Mutational analysis of a minibinder against a Pseudomonas AbiEii/AbiGii toxin family protein

The target was a nucleotidyl transferase AbiEii/AbiGii toxin family protein from Pseudomonas.

Target sequence: MSISIPENTNVQSTSLMTITQPEIKRVVGASRHEAQQTPESPVFLSGRGLMMSRLFKGHAVEPTTVAYDPNLSTLFPTLFLLPEDRNLLSAVYEFANVKGADLAYVDDLAWSIAYYRKSDNGCEIIPQRPLKRFDTEGHEVSYSFNEESAKTAHRILNGSALSTTVVDRGFLRFALDVDYSPLSSLNFGFLEQIVNKFSEKGDVVPDFGRQFDHFSLDHKNWIKNVSAQTYDLSTGLPFLKGTTPDSRAALESADETAPFNREPLRSLREIIGAYLKETDVPTLFETLMRTKR

Starting binder sequence: MTPALRKFVEELHEVIINYDPTFSLEIFVFNIEKVEYKEGITVKNPKSLLELFEKYYEYNKDGLTSGASFVILEIIETIKSF

The two are predicted to dock like this:
Amino acid sequence: MSISIPENTNVQSTSLMTITQPEIKRVVGASRHEAQQTPESPVFLSGRGLMMSRLFKGHAVEPTTVAYDPNLSTLFPTLFLLPEDRNLLSAVYEFANVKGADLAYVDDLAWSIAYYRKSDNGCEIIPQRPLKRFDTEGHEVSYSFNEESAKTAHRILNGSALSTTVVDRGFLRFALDVDYSPLSSLNFGFLEQIVNKFSEKGDVVPDFGRQFDHFSLDHKNWIKNVSAQTYDLSTGLPFLKGTTPDSRAALESADETAPFNREPLRSLREIIGAYLKETDVPTLFETLMRTKR
Amino acid sequence: MTPALRKFVEELHEVIINYDPTFSLEIFVFNIEKVEYKEGITVKNPKSLLELFEKYYEYNKDGLTSGASFVILEIIETIKSF
Repeated sequence: MSISIPENTNVQSTSLMTITQPEIKRVVGASRHEAQQTPESPVFLSGRGLMMSRLFKGHAVEPTTVAYDPNLSTLFPTLFLLPEDRNLLSAVYEFANVKGADLAYVDDLAWSIAYYRKSDNGCEIIPQRPLKRFDTEGHEVSYSFNEESAKTAHRILNGSALSTTVVDRGFLRFALDVDYSPLSSLNFGFLEQIVNKFSEKGDVVPDFGRQFDHFSLDHKNWIKNVSAQTYDLSTGLPFLKGTTPDSRAALESADETAPFNREPLRSLREIIGAYLKETDVPTLFETLMRTKR
Repeated sequence: MTPALRKFVEELHEVIINYDPTFSLEIFVFNIEKVEYKEGITVKNPKSLLELFEKYYEYNKDGLTSGASFVILEIIETIKSF
């Protein structure tokens, strides 16, 4: 009842139009023996059952999709997964489980899609401007994909599966954008297999389960590049020191005290102290109970 | 994340941008939420707050500028003082 198959048959999603009759008939008509055995074998969860237990802990039934709303920024990202996303993820959970892959790869994929949806299909995350980043010493910091990740991203975005894959193309362009590389630990190799599997191509590497049997949170697709040259940041516009025609007058007048303020961080103790007082569960609970009296 | 944690992260972001003006609040929130989710951390006390930020730093340090890294490490040391 709690995490039962009824949520997998939730008819509010797009799958209502595709699943309602043919799948129900096949289940009932095709397998009386299997139907009677299934209720008594709780060791194996369906793909939707796996999704419920891993992505919607603490929900007795699958929660309705929360639409994007900038005022709901504190809600957990998985609540924003569209019905189509959930149908895909249910299928990915079942596939990965059958192949013996670490389901944490699917959890990570689900988290990435959920965040994409919560952020108005990435619109809130994309940097508003192509700002150059500098360290405190004036070295430019930039990011690129490592060689393997770059090749994989290229294959996904230019491959024959892209036009037929069930995986959302907007999500793929968001997830494979180098500007998000510091944020994403998504394994591009895993993503490529899912894109291909859930397309007309329909194939995966033969050793999928073994290749993806151990998820690592510290996986990274990117490398950080730090320039050898320094920029003068004191004027509010970055200039290579001593190299621009416009910089002759600016260099003579520039304030060379420091590119960034290094004031003591005494405000951190106040900020952290205030937060810790607020999060004292016994004190907060007592306050709430007192106001209800 | 809870509304209280979100507000706290916003206040930390205001400190960080003095050392890295390009530091994105929403990227900061995302990476903290990812640590909460992946590590199963719910902040209740100084110890769990410390664990959250140590894991955040562990997973994100290679992507931080030297200014942002400096402030994150100072946050960690400050939490230890409680």

All structures and outcomes described here were computed predictions, not laboratory measurements.

Round 1. The F8L/I75W variant's affinity was estimated to be lower than that of the starting binder, which remained the working design. In binder helix 1, Leu8 kept the target's Ile271 and Tyr275 but lost Ile272. In helix 4, Trp75 reached beyond target Leu268 to Ile271 and Ile272, and the binder shifted. The bulky indole may have displaced it, although the mutations were not tested separately.

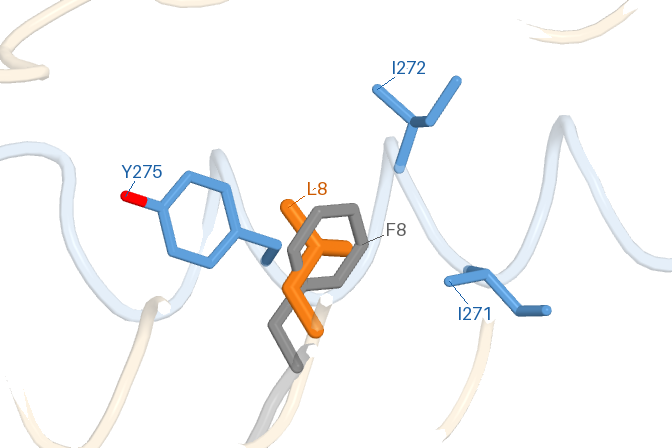
F8L beside target Ile271, Ile272 and Tyr275, with the old side chain gray, the new one orange and target residues blue. Throughout, dashed lines are the polar contacts of just the one model drawn; a bond that most other predictions lack is treated as absent in the text.

Round 2. T42K/S66D was predicted to be favorable for binding, and both mutations were kept. Binder loop position 42 made no lasting contact as either residue. In helix 4, Asp66 preserved serine's hydrogen bonds to target Thr136 and added packing against Asp135 and Thr136. This closer fit may have outweighed repulsion between the two aspartates.

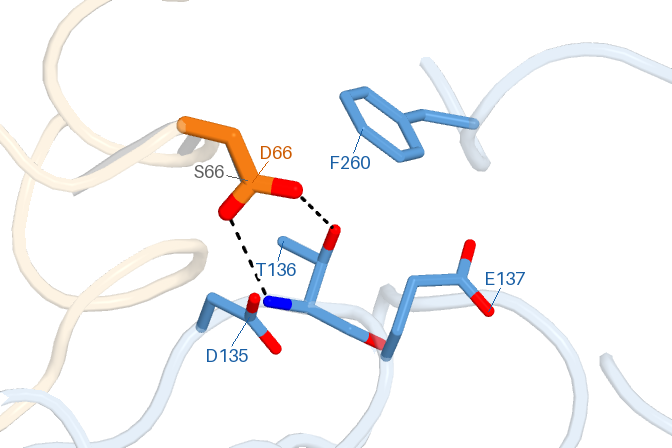
S66D with target Asp135 and Thr136.

Round 3. Given E33Q/G63A, modelled binding rose, and the pair entered the working design. In helix 2, Glu33 had rested against target Trp111, whereas Gln33 touched Phe76 and hydrogen-bonded to Lys118 and the backbone of Ser73, Thr74 and Leu75. An amide can donate hydrogen bonds to backbone carbonyls, which a carboxylate cannot. In helix 3, Ala63 retained the backbone hydrogen bond to target Tyr143 and added contact with Trp222, so either mutation could have contributed.

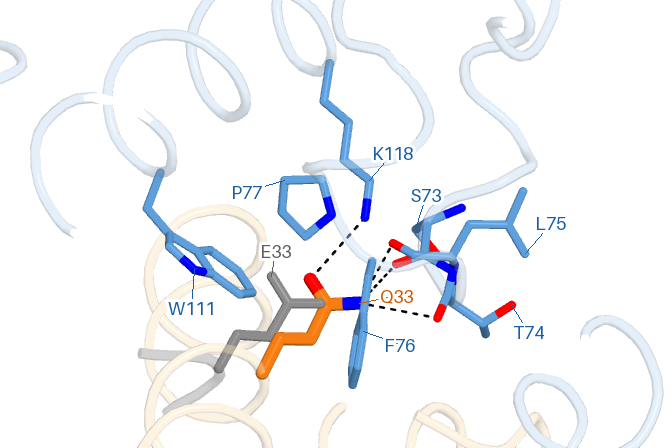
E33Q with target Ser73, Thr74, Leu75, Phe76 and Lys118.

Round 4. Q33E was expected to weaken the complex and was discarded. Glu33 returned to target Trp111 and gave up the glutamine's hydrogen bonds, while binder Met1 and Arg6 lost theirs to the same target loop. Because Ala63 stayed, this reversal isolated the benefit of Gln33, probably as a hydrogen-bond donor.

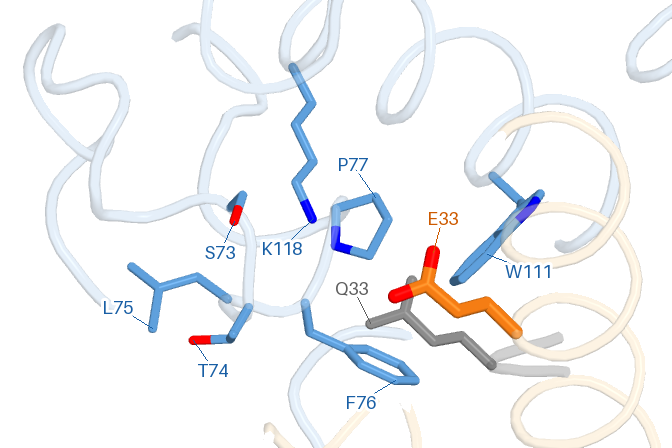
Q33E with target Ser73, Thr74, Leu75 and Trp111.

Round 5. In this binder, F8L/S24D did not appreciably alter predicted binding and was not adopted. Leu8 preserved phenylalanine's contacts with target Ile271, Ile272 and Tyr275, suggesting that an aliphatic side chain could serve there. Binder loop position 24, previously without a stable partner, only grazed target Pro127 as aspartate.

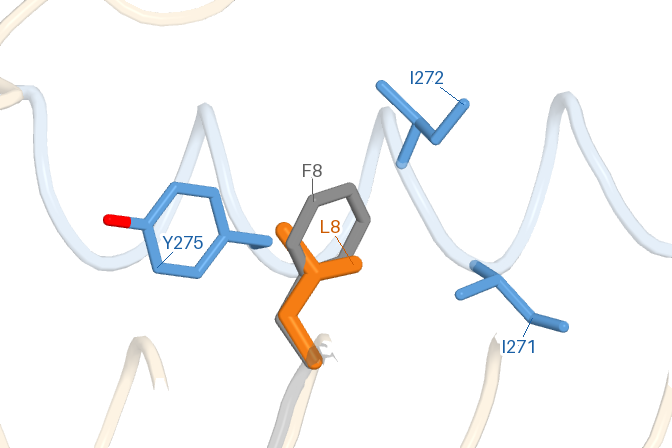
F8L with target Ile271, Ile272 and Tyr275.

Round 6. The estimated affinity of T22S/D66S fell below that of the working design, which was retained. In the binder loop, Ser22 gained a hydrogen bond to target Arg133 but lost Leu131. Ser66 kept only the bond to the backbone of target Thr136, losing the side-chain bond and the packing. This agreed with round 2 in suggesting a useful role for Asp66, though neither round isolated it.

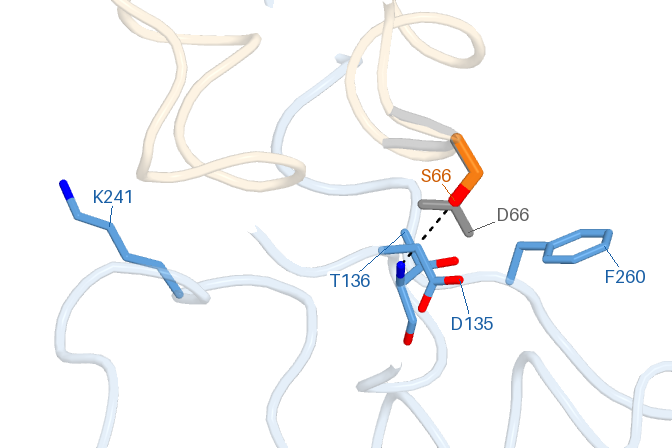
D66S with target Asp135 and Thr136.

Round 7. K38F was computed to be favorable for binding and was carried forward. Lys38 in helix 2 had formed a salt bridge with target Asp108 at the start, but in the working design it merely brushed Phe215. Phe38 lay against target Asp107, Asp108, Trp111, Phe215 and Leu217. A rigid ring probably filled this partly aromatic site better than a flexible, charged chain.

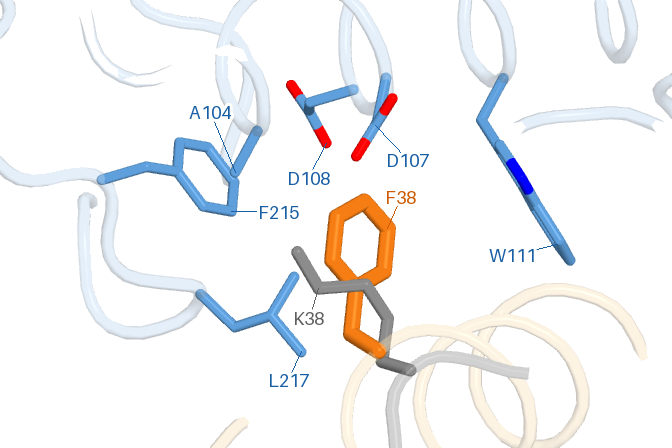
K38F with target Asp107, Asp108, Trp111, Phe215 and Leu217.

Round 8. With F8L/N31F, predicted binding stayed level, and neither mutation was kept. Leu8 again held the same target partners. In helix 2, Phe31 reached target Leu183 where asparagine had made no stable contact, but binder Phe30 lost that same residue, so one contact may simply have replaced another.

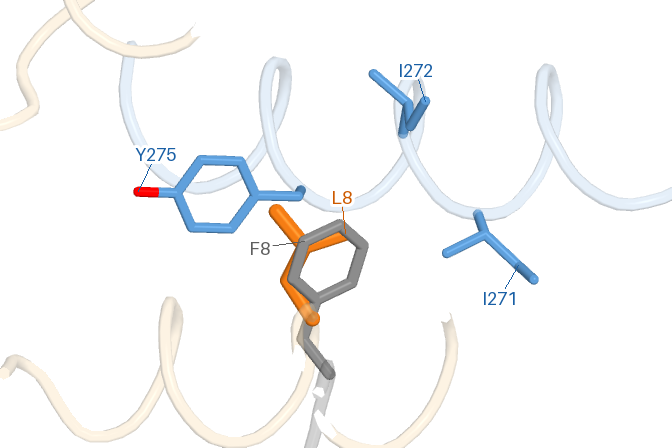
F8L near target Ile271, Ile272 and Tyr275.

Round 9. P46A was expected to leave the complex essentially unchanged and was set aside. Alanine in helix 3 touched target Leu276 as proline had, suggesting that this contact did not require the ring.

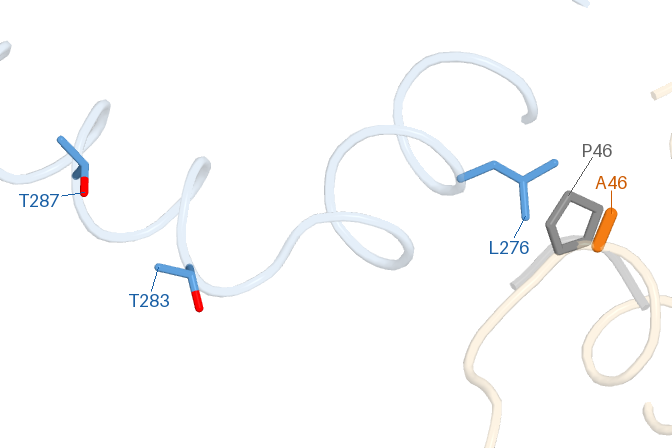
P46A with target Leu276, Thr283 and Thr287.

Round 10. I27V/Y37F made little difference to modelled binding, and the working design stood. In helix 2, Val27 maintained contact with target Pro182. Phe37, lacking the hydroxyl, lost the hydrogen bond to the backbone of target Arg54 and exchanged Asp107 for Leu55. Its ring still lay against Arg54 and Trp111, which perhaps mattered more.

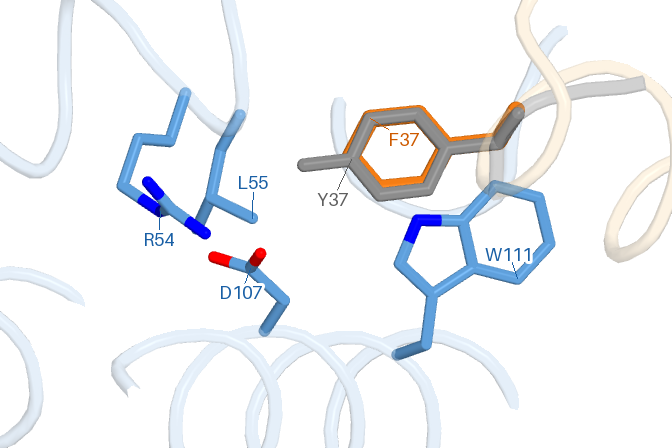
Y37F with target Arg54, Leu55, Asp107 and Trp111.

Round 11. The A4M/F8I variant's affinity was estimated to be lower than that of the working design, and it was rejected. In helix 1, Met4 added target Glu278 to its Tyr275 contact, and Ile8 kept phenylalanine's partners, but binder Leu5 lost Tyr275. Crowding by methionine or a poor fit of the β-branched isoleucine was possible, although the contacts did not settle the cause.

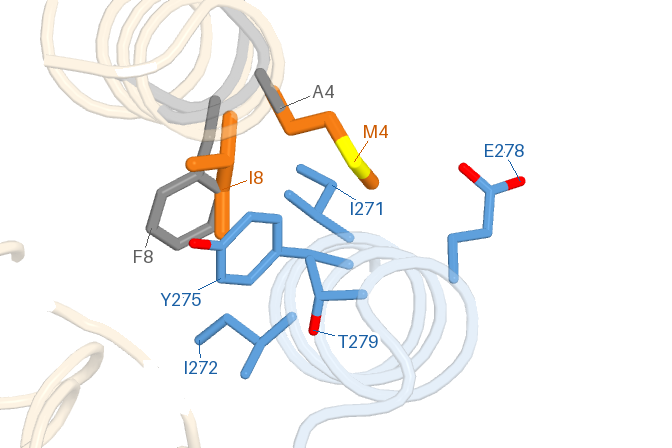
A4M/F8I with target Ile271, Ile272, Tyr275 and Glu278.

Round 12. F70W was predicted to be neutral for binding and was not retained. Trp70 in helix 4 kept target Phe260 and Leu265 and also reached Arg262. Phenylalanine apparently already covered the useful nonpolar surface.

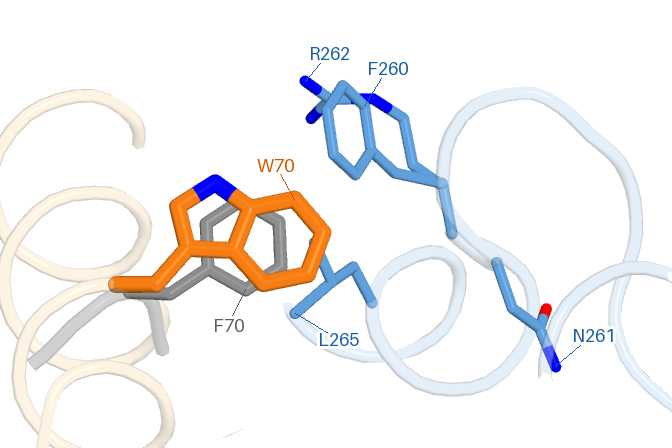
F70W with target Phe260, Arg262 and Leu265.

Round 13. Given R6Y/N18I, computed binding held steady, and the pair was dropped. In helix 1, Tyr6 kept target Ser73 and Thr74 while removing a positive charge near Lys118. Ile18 retained target Pro264 but lost Phe239. These effects may have been small or may have cancelled.

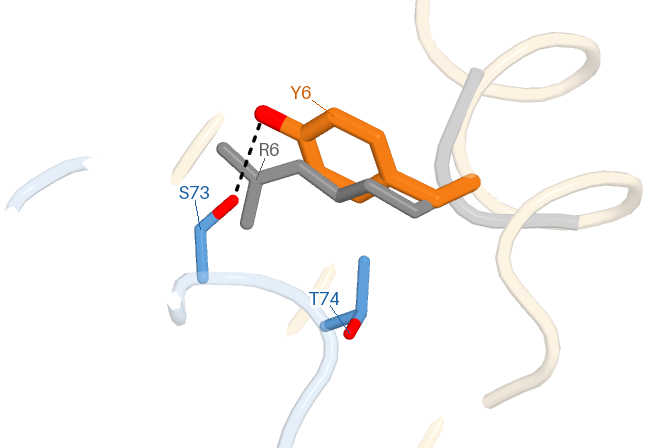
R6Y with target Ser73 and Thr74.

Round 14. F8L/E11Q was expected to leave the complex about as stable as before and was not adopted. Both helix 1 positions kept their partners. Gln11 lay against target Ile271 as glutamate had, suggesting that this contact did not depend on charge.

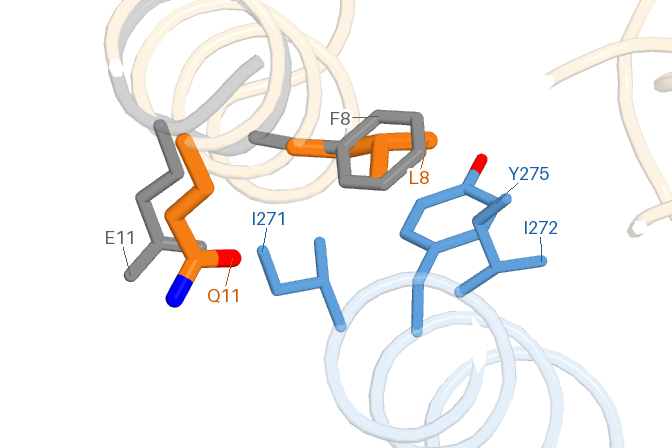
F8L/E11Q with target Ile271, Ile272 and Tyr275.

Round 15. S81E did not noticeably alter predicted binding, so Ser81 stayed. Glutamate in helix 4 replaced a hydrogen bond to target Arg269 with a salt bridge. The cost of desolvating and ordering the charged side chains may have offset their attraction.

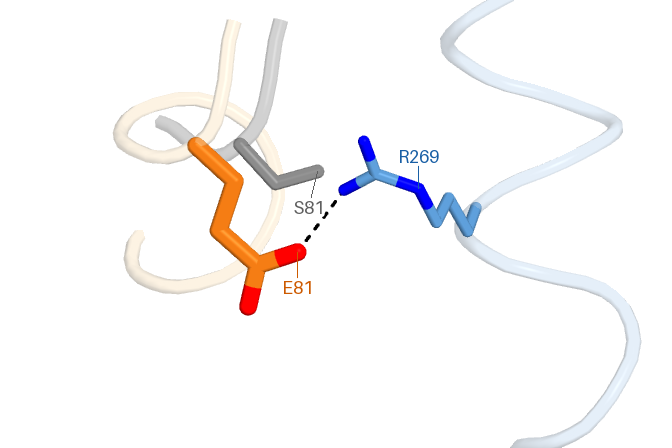
S81E with target Arg269.

Round 16. The estimated affinity of F8L/E36I was close to that of the working design, which was left as it was. Leu8 once more preserved its contacts. In helix 2, Ile36 lost the glutamate's contact with target Phe76, as did binder Gln33, suggesting that this packing contributed little.

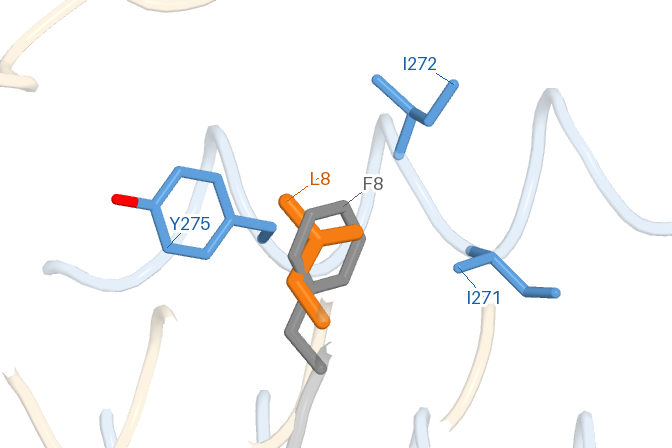
F8L alongside target Ile271, Ile272 and Tyr275.

The best design was that of round 7, which carried T42K/S66D/E33Q/G63A/K38F and was predicted to bind far better than the starting binder.

Final sequence: MTPALRKFVEELHEVIINYDPTFSLEIFVFNIQKVEYFEGIKVKNPKSLLELFEKYYEYNKDALTDGASFVILEIIETIKSF

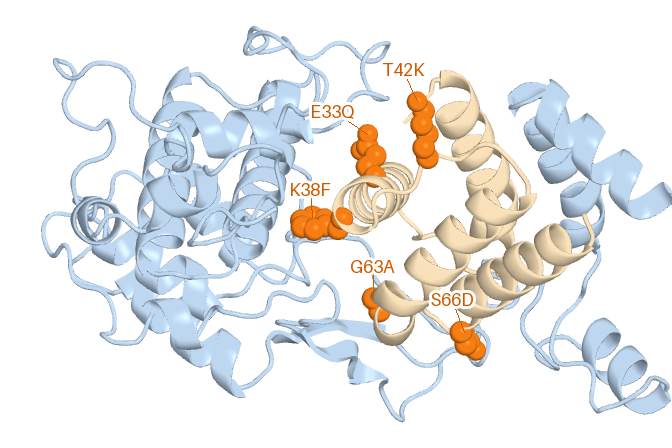
The final complex, with the target pale blue, the binder pale orange and side chains that differ from the start as orange spheres.

The predictions most clearly favored two features of binder helix 2: an aromatic ring at position 38, against target Trp111, Phe215 and Leu217, and an amide at position 33, bonding to the backbone of target Thr74 and Leu75. Binder Asp66 beside target Thr136 and Ala63 beside target Trp222 were supported only in combination with other mutations. The modelled interface also rested on nonpolar binder residues, with Phe8, Val15, Ile75, Ile79 and Phe82 along the target helix from Leu268 to Leu276, Phe70 on target Leu265, and Phe30 and Tyr37 on target Trp111. Leucine appeared tolerable at position 8, as did alternative aromatics at 37 and 70. The predictions disfavored glutamate at 33 and the combinations F8L/I75W, T22S/D66S and A4M/F8I, and gave no clear reward for a larger ring at 70 or a salt bridge at 81.